# Mutations in a minibinder against an antitoxin domain

The target is the Antitoxin Xre/MbcA/ParS-like toxin-binding domain-containing protein from Paenibacillus.

Target sequence: MRDIYLKEFKPENWANMVQIYQERYAQVDPAIRAKVVESKIPKEIQIVLLPDMGEYLLTWMDRKVPALGNETPLDYLKSEEGTKALKAAILRMPR

Starting binder sequence: SGYLDELREKFSEEDIFKLIRKEGATIFSFFVDAVEGVENLSEEEIEEVFDSMEEEEANFIVKALAKEVSQ

Nothing here has been measured: the structures and the effects on binding are all a model's predictions.

## Trial 1: glutamate 68 to lysine

Glu68, in the binder's fourth helix, has no steady contact with the target. Does mutating it to lysine improve complementarity at the interface?

Prediction: Yes, modelled binding improves, and Lys68 joins the running best. The lysine only grazes the target's Pro94, which explains little. The reversal of charge may matter more than that contact.

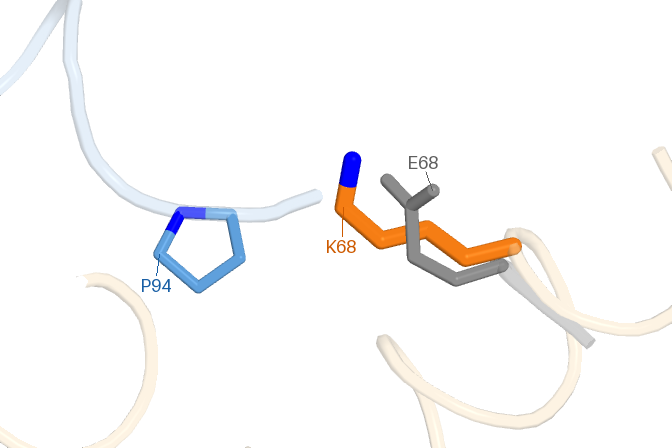
Glutamate 68 to lysine, with the old side chain in gray, the new one in orange and the target's Pro94 in blue. In every panel, a dashed line is a polar contact in that particular model; the text goes by what most predictions agree on, which may be fewer bonds.

## Trial 2: lysine 67 to glutamine

Next door on the binder, Lys67 lies near the like charge of the target's Arg24. Does a variant with neutral glutamine here hold on more tightly?

Prediction: Seemingly not; its computed grip loosens, and Lys67 stays. Glutamine just brushes the target's Arg95, and the binder's Phe60 loses contact with the target's Met53. That loss may outweigh any relief from charge repulsion.

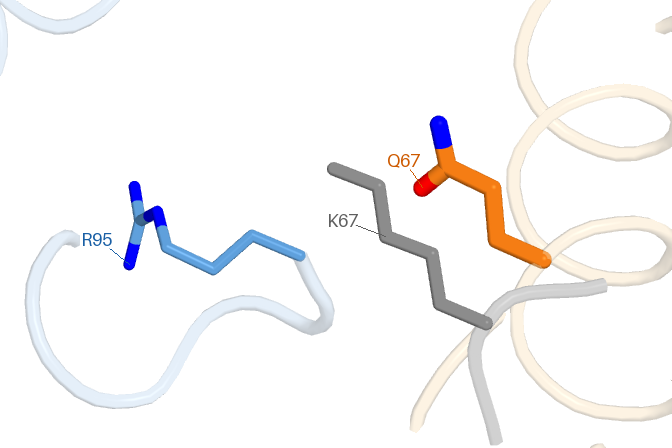
Lysine 67 to glutamine, shown with the target's Arg95.

## Trial 3: glutamate 54 to tyrosine

Glu54, in a binder loop, rests against the target's Tyr56. Would you say that tyrosine in its place weakens or strengthens the grip?

Prediction: Neither; the expected grip is essentially unchanged, and Glu54 remains. The new ring rests against the same target residue, apparently adding little to what glutamate offers.

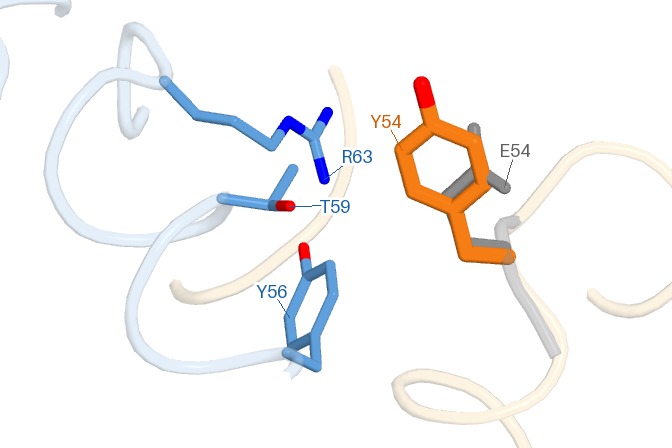
Glutamate 54 to tyrosine, with the target's Tyr56, Thr59 and Arg63.

## Trial 4: phenylalanine 30 to leucine

Phe30, in the binder's second helix, nestles against the target's Ala67, Arg92, Met93 and Pro94, while its backbone hydrogen-bonds to the target's Trp60. Does leucine here strengthen or weaken the complex?

Prediction: It greatly weakens the modelled complex, so the running best keeps Phe30. The variant cannot be placed on the target with confidence. Leucine is hydrophobic too, but probably lacks the broad, flat surface needed to cover this patch.

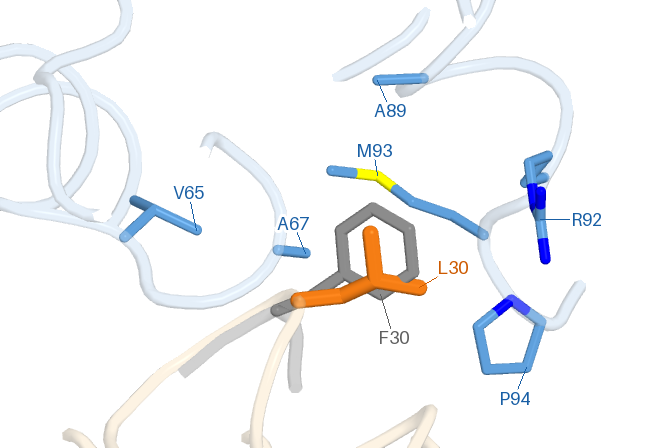
Phenylalanine 30 to leucine, among the target's Ala67, Arg92, Met93 and Pro94.

## Trial 5: phenylalanine 30 to tryptophan

Consider the binder's Phe30 again, lying against the target's Ala67 and the stretch from Arg92 to Pro94. Does the larger tryptophan improve complementarity?

Prediction: Yes, computed binding improves, and Trp30 is carried forward. It keeps the contacts of phenylalanine, including the backbone hydrogen bond, and also reaches the target's Ala89. Its fused rings likely fill the site more completely.

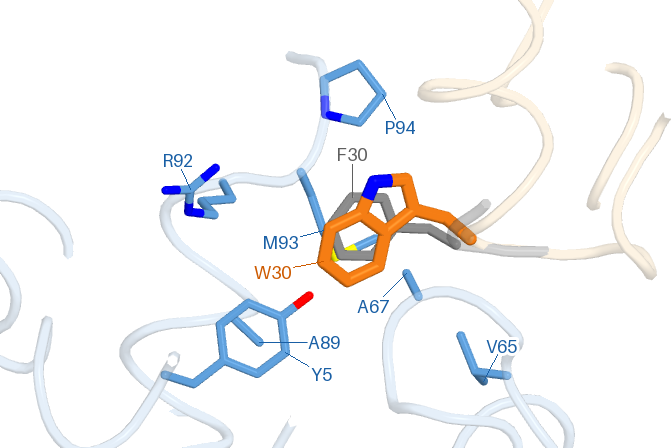
Phenylalanine 30 to tryptophan, among the target's Ala67, Ala89, Arg92, Met93 and Pro94.

## Trial 6: phenylalanine 31 to asparagine

Phe31, also in the binder's second helix, presses against the target's Met53, Tyr56 and Trp60. Does the asparagine variant hold the target more tightly?

Prediction: Seemingly not; its predicted grip loosens sharply, and Phe31 is retained. No reliable bound arrangement emerges. A small polar amide is presumably a poor partner for a methionine and aromatic rings, and burying it would cost it its hydrogen bonds to water.

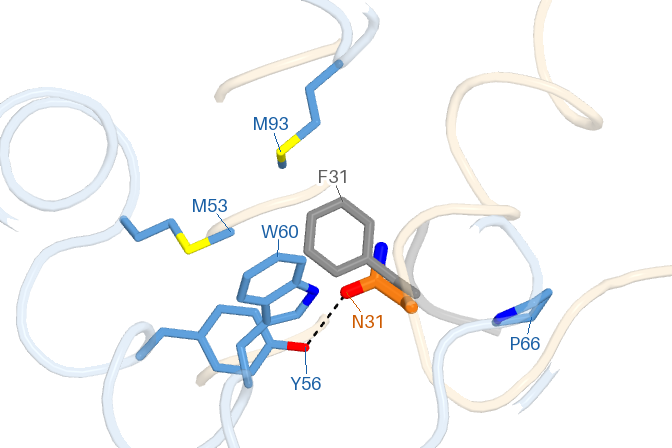
Phenylalanine 31 to asparagine, with the target's Met53, Tyr56, Trp60, Pro66 and Met93.

## Trial 7: tryptophan 30 to methionine

The binder's Trp30 spans the target's Ala67, Ala89, Arg92, Met93 and Pro94. Can you tell whether flexible methionine weakens or strengthens the grip?

Prediction: It weakens the modelled grip severely, and Trp30 stays. As with leucine, the binder's position on the target becomes uncertain. This suggests that hydrophobicity is not enough without the size and rigidity of an aromatic ring.

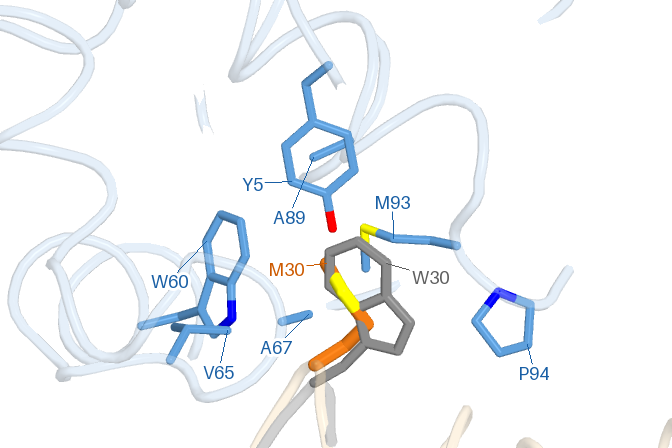
Tryptophan 30 to methionine, with the target's Trp60, Ala67, Ala89, Met93 and Pro94.

## Trial 8: glutamate 57 to aspartate

Glu57, in the binder's fourth helix, leans on and hydrogen-bonds to the target's Tyr56, and forms a salt bridge with the target's Arg63. Does shortening it to aspartate strengthen or weaken the complex?

Prediction: It strengthens the computed complex by a large margin, and Asp57 enters the running best. Aspartate keeps the same interactions, but the second helix's contacts shift. The binder's Phe31 trades packing against the target's Tyr56 for a backbone hydrogen bond to it, and gains contact with the target's Met93. The binder's Thr26 replaces its Ile27 against the target's Pro94, while its Ser29 stops packing against the target's Ala67.

A shorter, less flexible acid may hold the same partners while seating the binder more favorably, though the contacts do not clearly explain so large a gain.

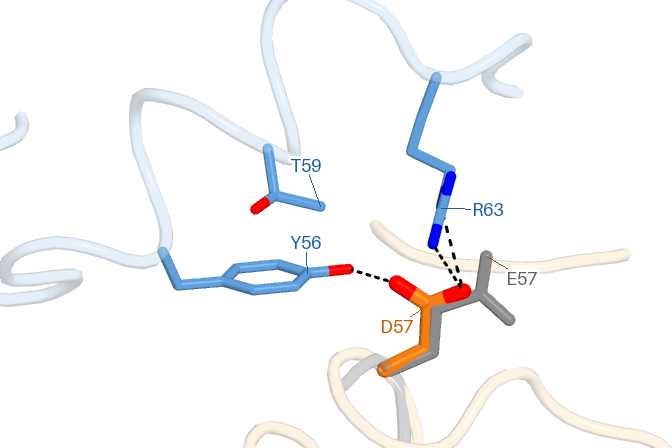
Glutamate 57 to aspartate, with the old binder laid onto the new pose beside the target's Tyr56, Thr59 and Arg63.

## Trial 9: alanine 64 to leucine

In the running best, Ala64 of the fourth helix makes no lasting contact with the target. Does leucine improve the fit between the surfaces?

Prediction: Yes, binding is expected to improve, and Leu64 is kept. It lies against the target's Pro94 and Arg95, probably bridging a gap that alanine leaves open. Elsewhere on the binder, Ile27 takes back the contact with the target's Pro94 from Thr26, and Phe31 loses its backbone hydrogen bond to the target's Tyr56.

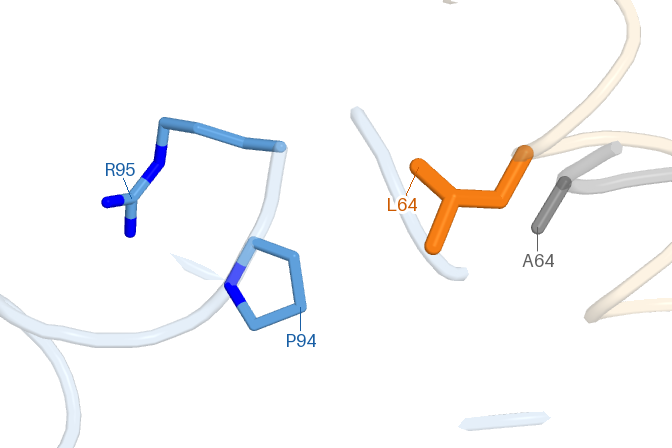
Alanine 64 to leucine, beside the target's Pro94 and Arg95.

## Trial 10: phenylalanine 60 to histidine

Phe60, in the binder's fourth helix, sits against the target's Met53 and Tyr56. Does the histidine variant hold on more tightly?

Prediction: Seemingly not; its modelled grip stays similar, and Phe60 remains. Histidine touches the same residues, so a smaller, more polar ring appears sufficient here.

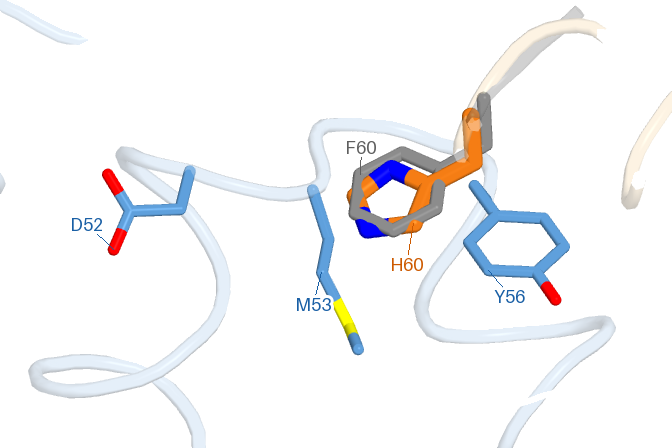
Phenylalanine 60 to histidine, with the target's Asp52, Met53 and Tyr56.

## Trial 11: glutamate 56 to aspartate

The binder's Glu56, in the fourth helix, contacts the target's Tyr56 and hydrogen-bonds to the target's Thr59. Would you expect aspartate to weaken or strengthen the grip?

Prediction: Neither; the computed grip hardly changes, and Glu56 stays. Aspartate keeps the tyrosine contact but loses the hydrogen bond, which suggests that this bond contributes little.

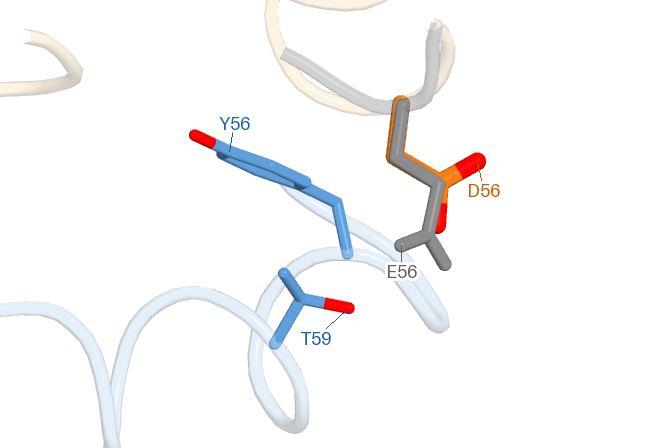
Glutamate 56 to aspartate, beside the target's Tyr56 and Thr59.

## Trial 12: lysine 63 to arginine

Lys63, in the binder's fourth helix, only skims the target's Asp52. Does arginine strengthen or weaken the complex?

Prediction: It does neither in the model, and the running best keeps Lys63. The arginine hydrogen-bonds to the backbone of the target's Met53, perhaps merely replacing a comparable bond to water.

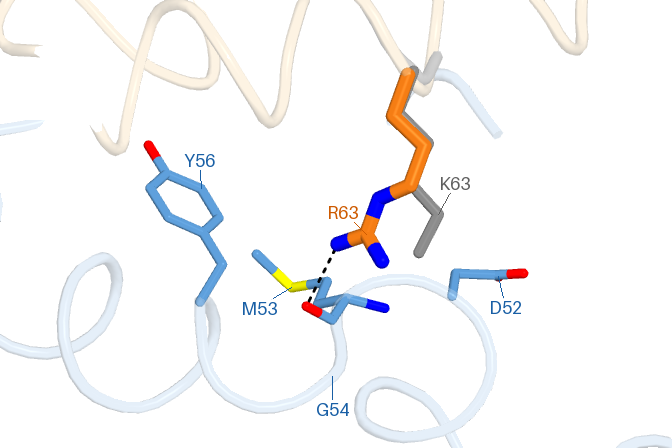
Lysine 63 to arginine, with the target's Asp52, Met53, Gly54 and Tyr56.

## Trial 13: lysine 67 to aspartate

The binder's Lys67, still near the target's Arg24, now also forms a salt bridge with the target's Asp52 and lies along its Arg95. Does reversing the charge with aspartate improve complementarity?

Prediction: No, predicted binding is about the same, and Lys67 remains. Aspartate has no steady target contact, so lost attraction and lost repulsion may cancel. Glutamate fared worse on an earlier running best, and the contacts at this position do not explain the difference.

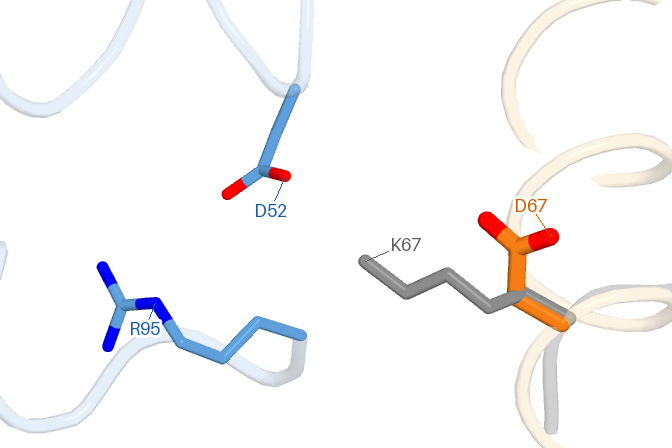
Lysine 67 to aspartate, with the target's Asp52 and Arg95.

## Trial 14: glutamine 71 to methionine

Gln71, at the binder's C-terminal tip, makes glancing contact with the target's Arg95. Does the methionine variant cling more tightly?

Prediction: Seemingly not; its expected grip is similar, and Gln71 stays. Methionine finds no lasting partner on the target, so its hydrophobic surface likely goes unused.

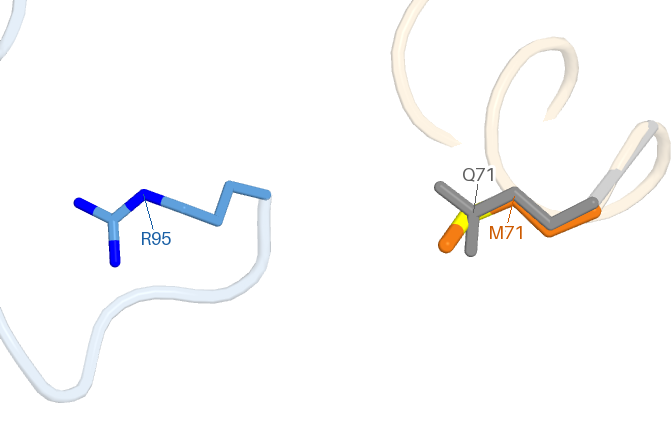
Glutamine 71 to methionine, shown with the target's Arg95.

## Trial 15: valine 32 to glycine

Val32, in a loop after the binder's second helix, lightly brushes the target's Pro66. What do you think: does glycine, with no side chain, weaken or strengthen the grip?

Prediction: Neither; the modelled grip is much as before, and Val32 is retained. Glycine brushes the same proline. The binder's Thr26 gains contact with the target's Pro94 as its Leu64 loses it. The binder's Trp30 settles against the target's Trp60, and the backbone of the binder's Phe31 bonds to the target's Tyr56. These shifts appear to balance out.

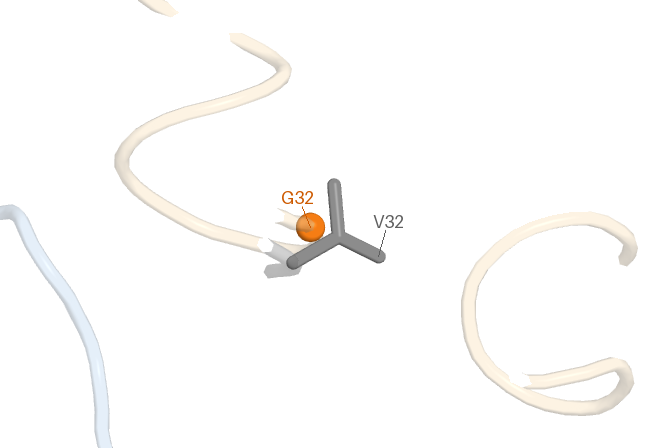
Valine 32 to glycine, with no target residue close enough to be drawn.

## Trial 16: tryptophan 30 to isoleucine

The binder's Trp30 still covers the target's Ala67, Ala89, Arg92, Met93 and Pro94, with its backbone bonded to the target's Trp60. Does branched isoleucine strengthen or weaken the complex?

Prediction: It greatly weakens the computed complex, and Trp30 stays. Isoleucine preserves the backbone bond and touches the target's Met93 and Pro94, but no longer reaches Ala67, Ala89 or Arg92. The binder's Phe31 and Leu64 also lose their packing against the target's Trp60 and Arg95, respectively.

Phe31 gains a backbone bond to the target's Tyr56, and the binder's Lys68 rests on the target's Pro94, but these do not appear to compensate. As with leucine and methionine, the missing aromatic surface is the likely cause.

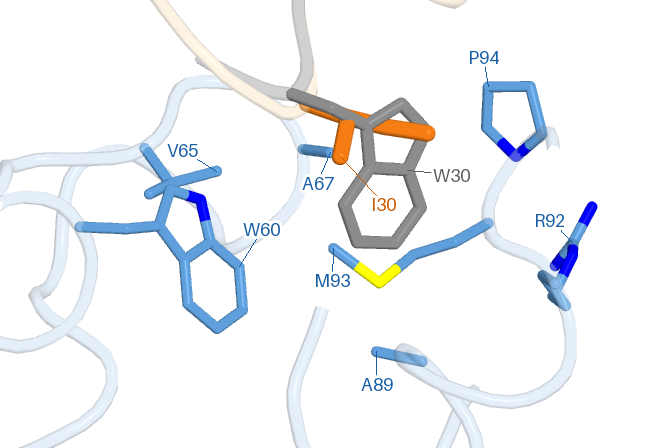
Tryptophan 30 to isoleucine, among the target's Trp60, Ala67, Ala89, Arg92, Met93 and Pro94.

## The design with Trp30, Asp57, Leu64 and Lys68

The best design overall combines glutamate 68 to lysine, phenylalanine 30 to tryptophan, glutamate 57 to aspartate and alanine 64 to leucine. It is predicted to bind far better than the start, and its interface is modelled with confidence.

Final binder sequence: SGYLDELREKFSEEDIFKLIRKEGATIFSWFVDAVEGVENLSEEEIEEVFDSMEEEDANFIVKLLAKKVSQ

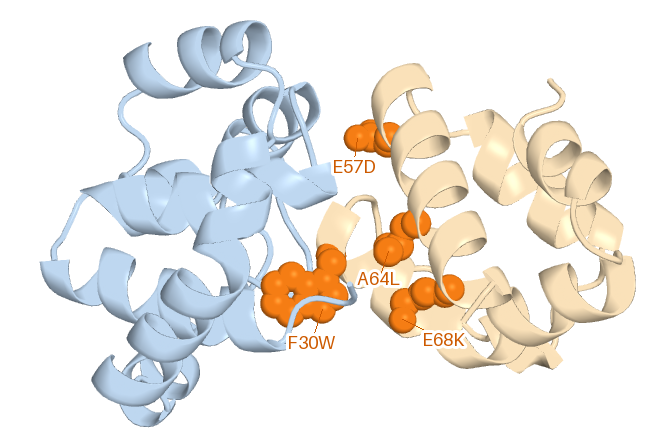
The whole final complex, with the target in pale blue, the binder in pale orange and the side chains that differ from the start as orange spheres.

## What does this target want from a binder?

The predictions favor neighboring aromatic residues on the binder's second helix. Position 30 does best with tryptophan, ahead of phenylalanine, covering the target's Ala67, Ala89, Arg92, Met93 and Pro94. Position 31 suits phenylalanine, set against the target's Tyr56, Trp60 and Met93. Backbone hydrogen bonds from binder positions 29 and 30 to the target's Ala67 and Trp60 accompany this packing.

On the fourth helix, they favor a short acid, aspartate, at position 57, facing the target's Tyr56 and Arg63, and leucine at 64, reaching the target's Pro94 and Arg95. Lysine is preferred to glutamate at binder position 68, and either phenylalanine or histidine serves at 60. The mutations tried at binder positions 32, 54, 56, 63 and 71 leave predicted binding about the same.

Above all, the predictions argue against leucine, methionine or isoleucine at binder position 30 and a small polar residue such as asparagine at 31. Glutamine at 67 is also disfavored in the design where it was tried, although aspartate is tolerated there in a later one.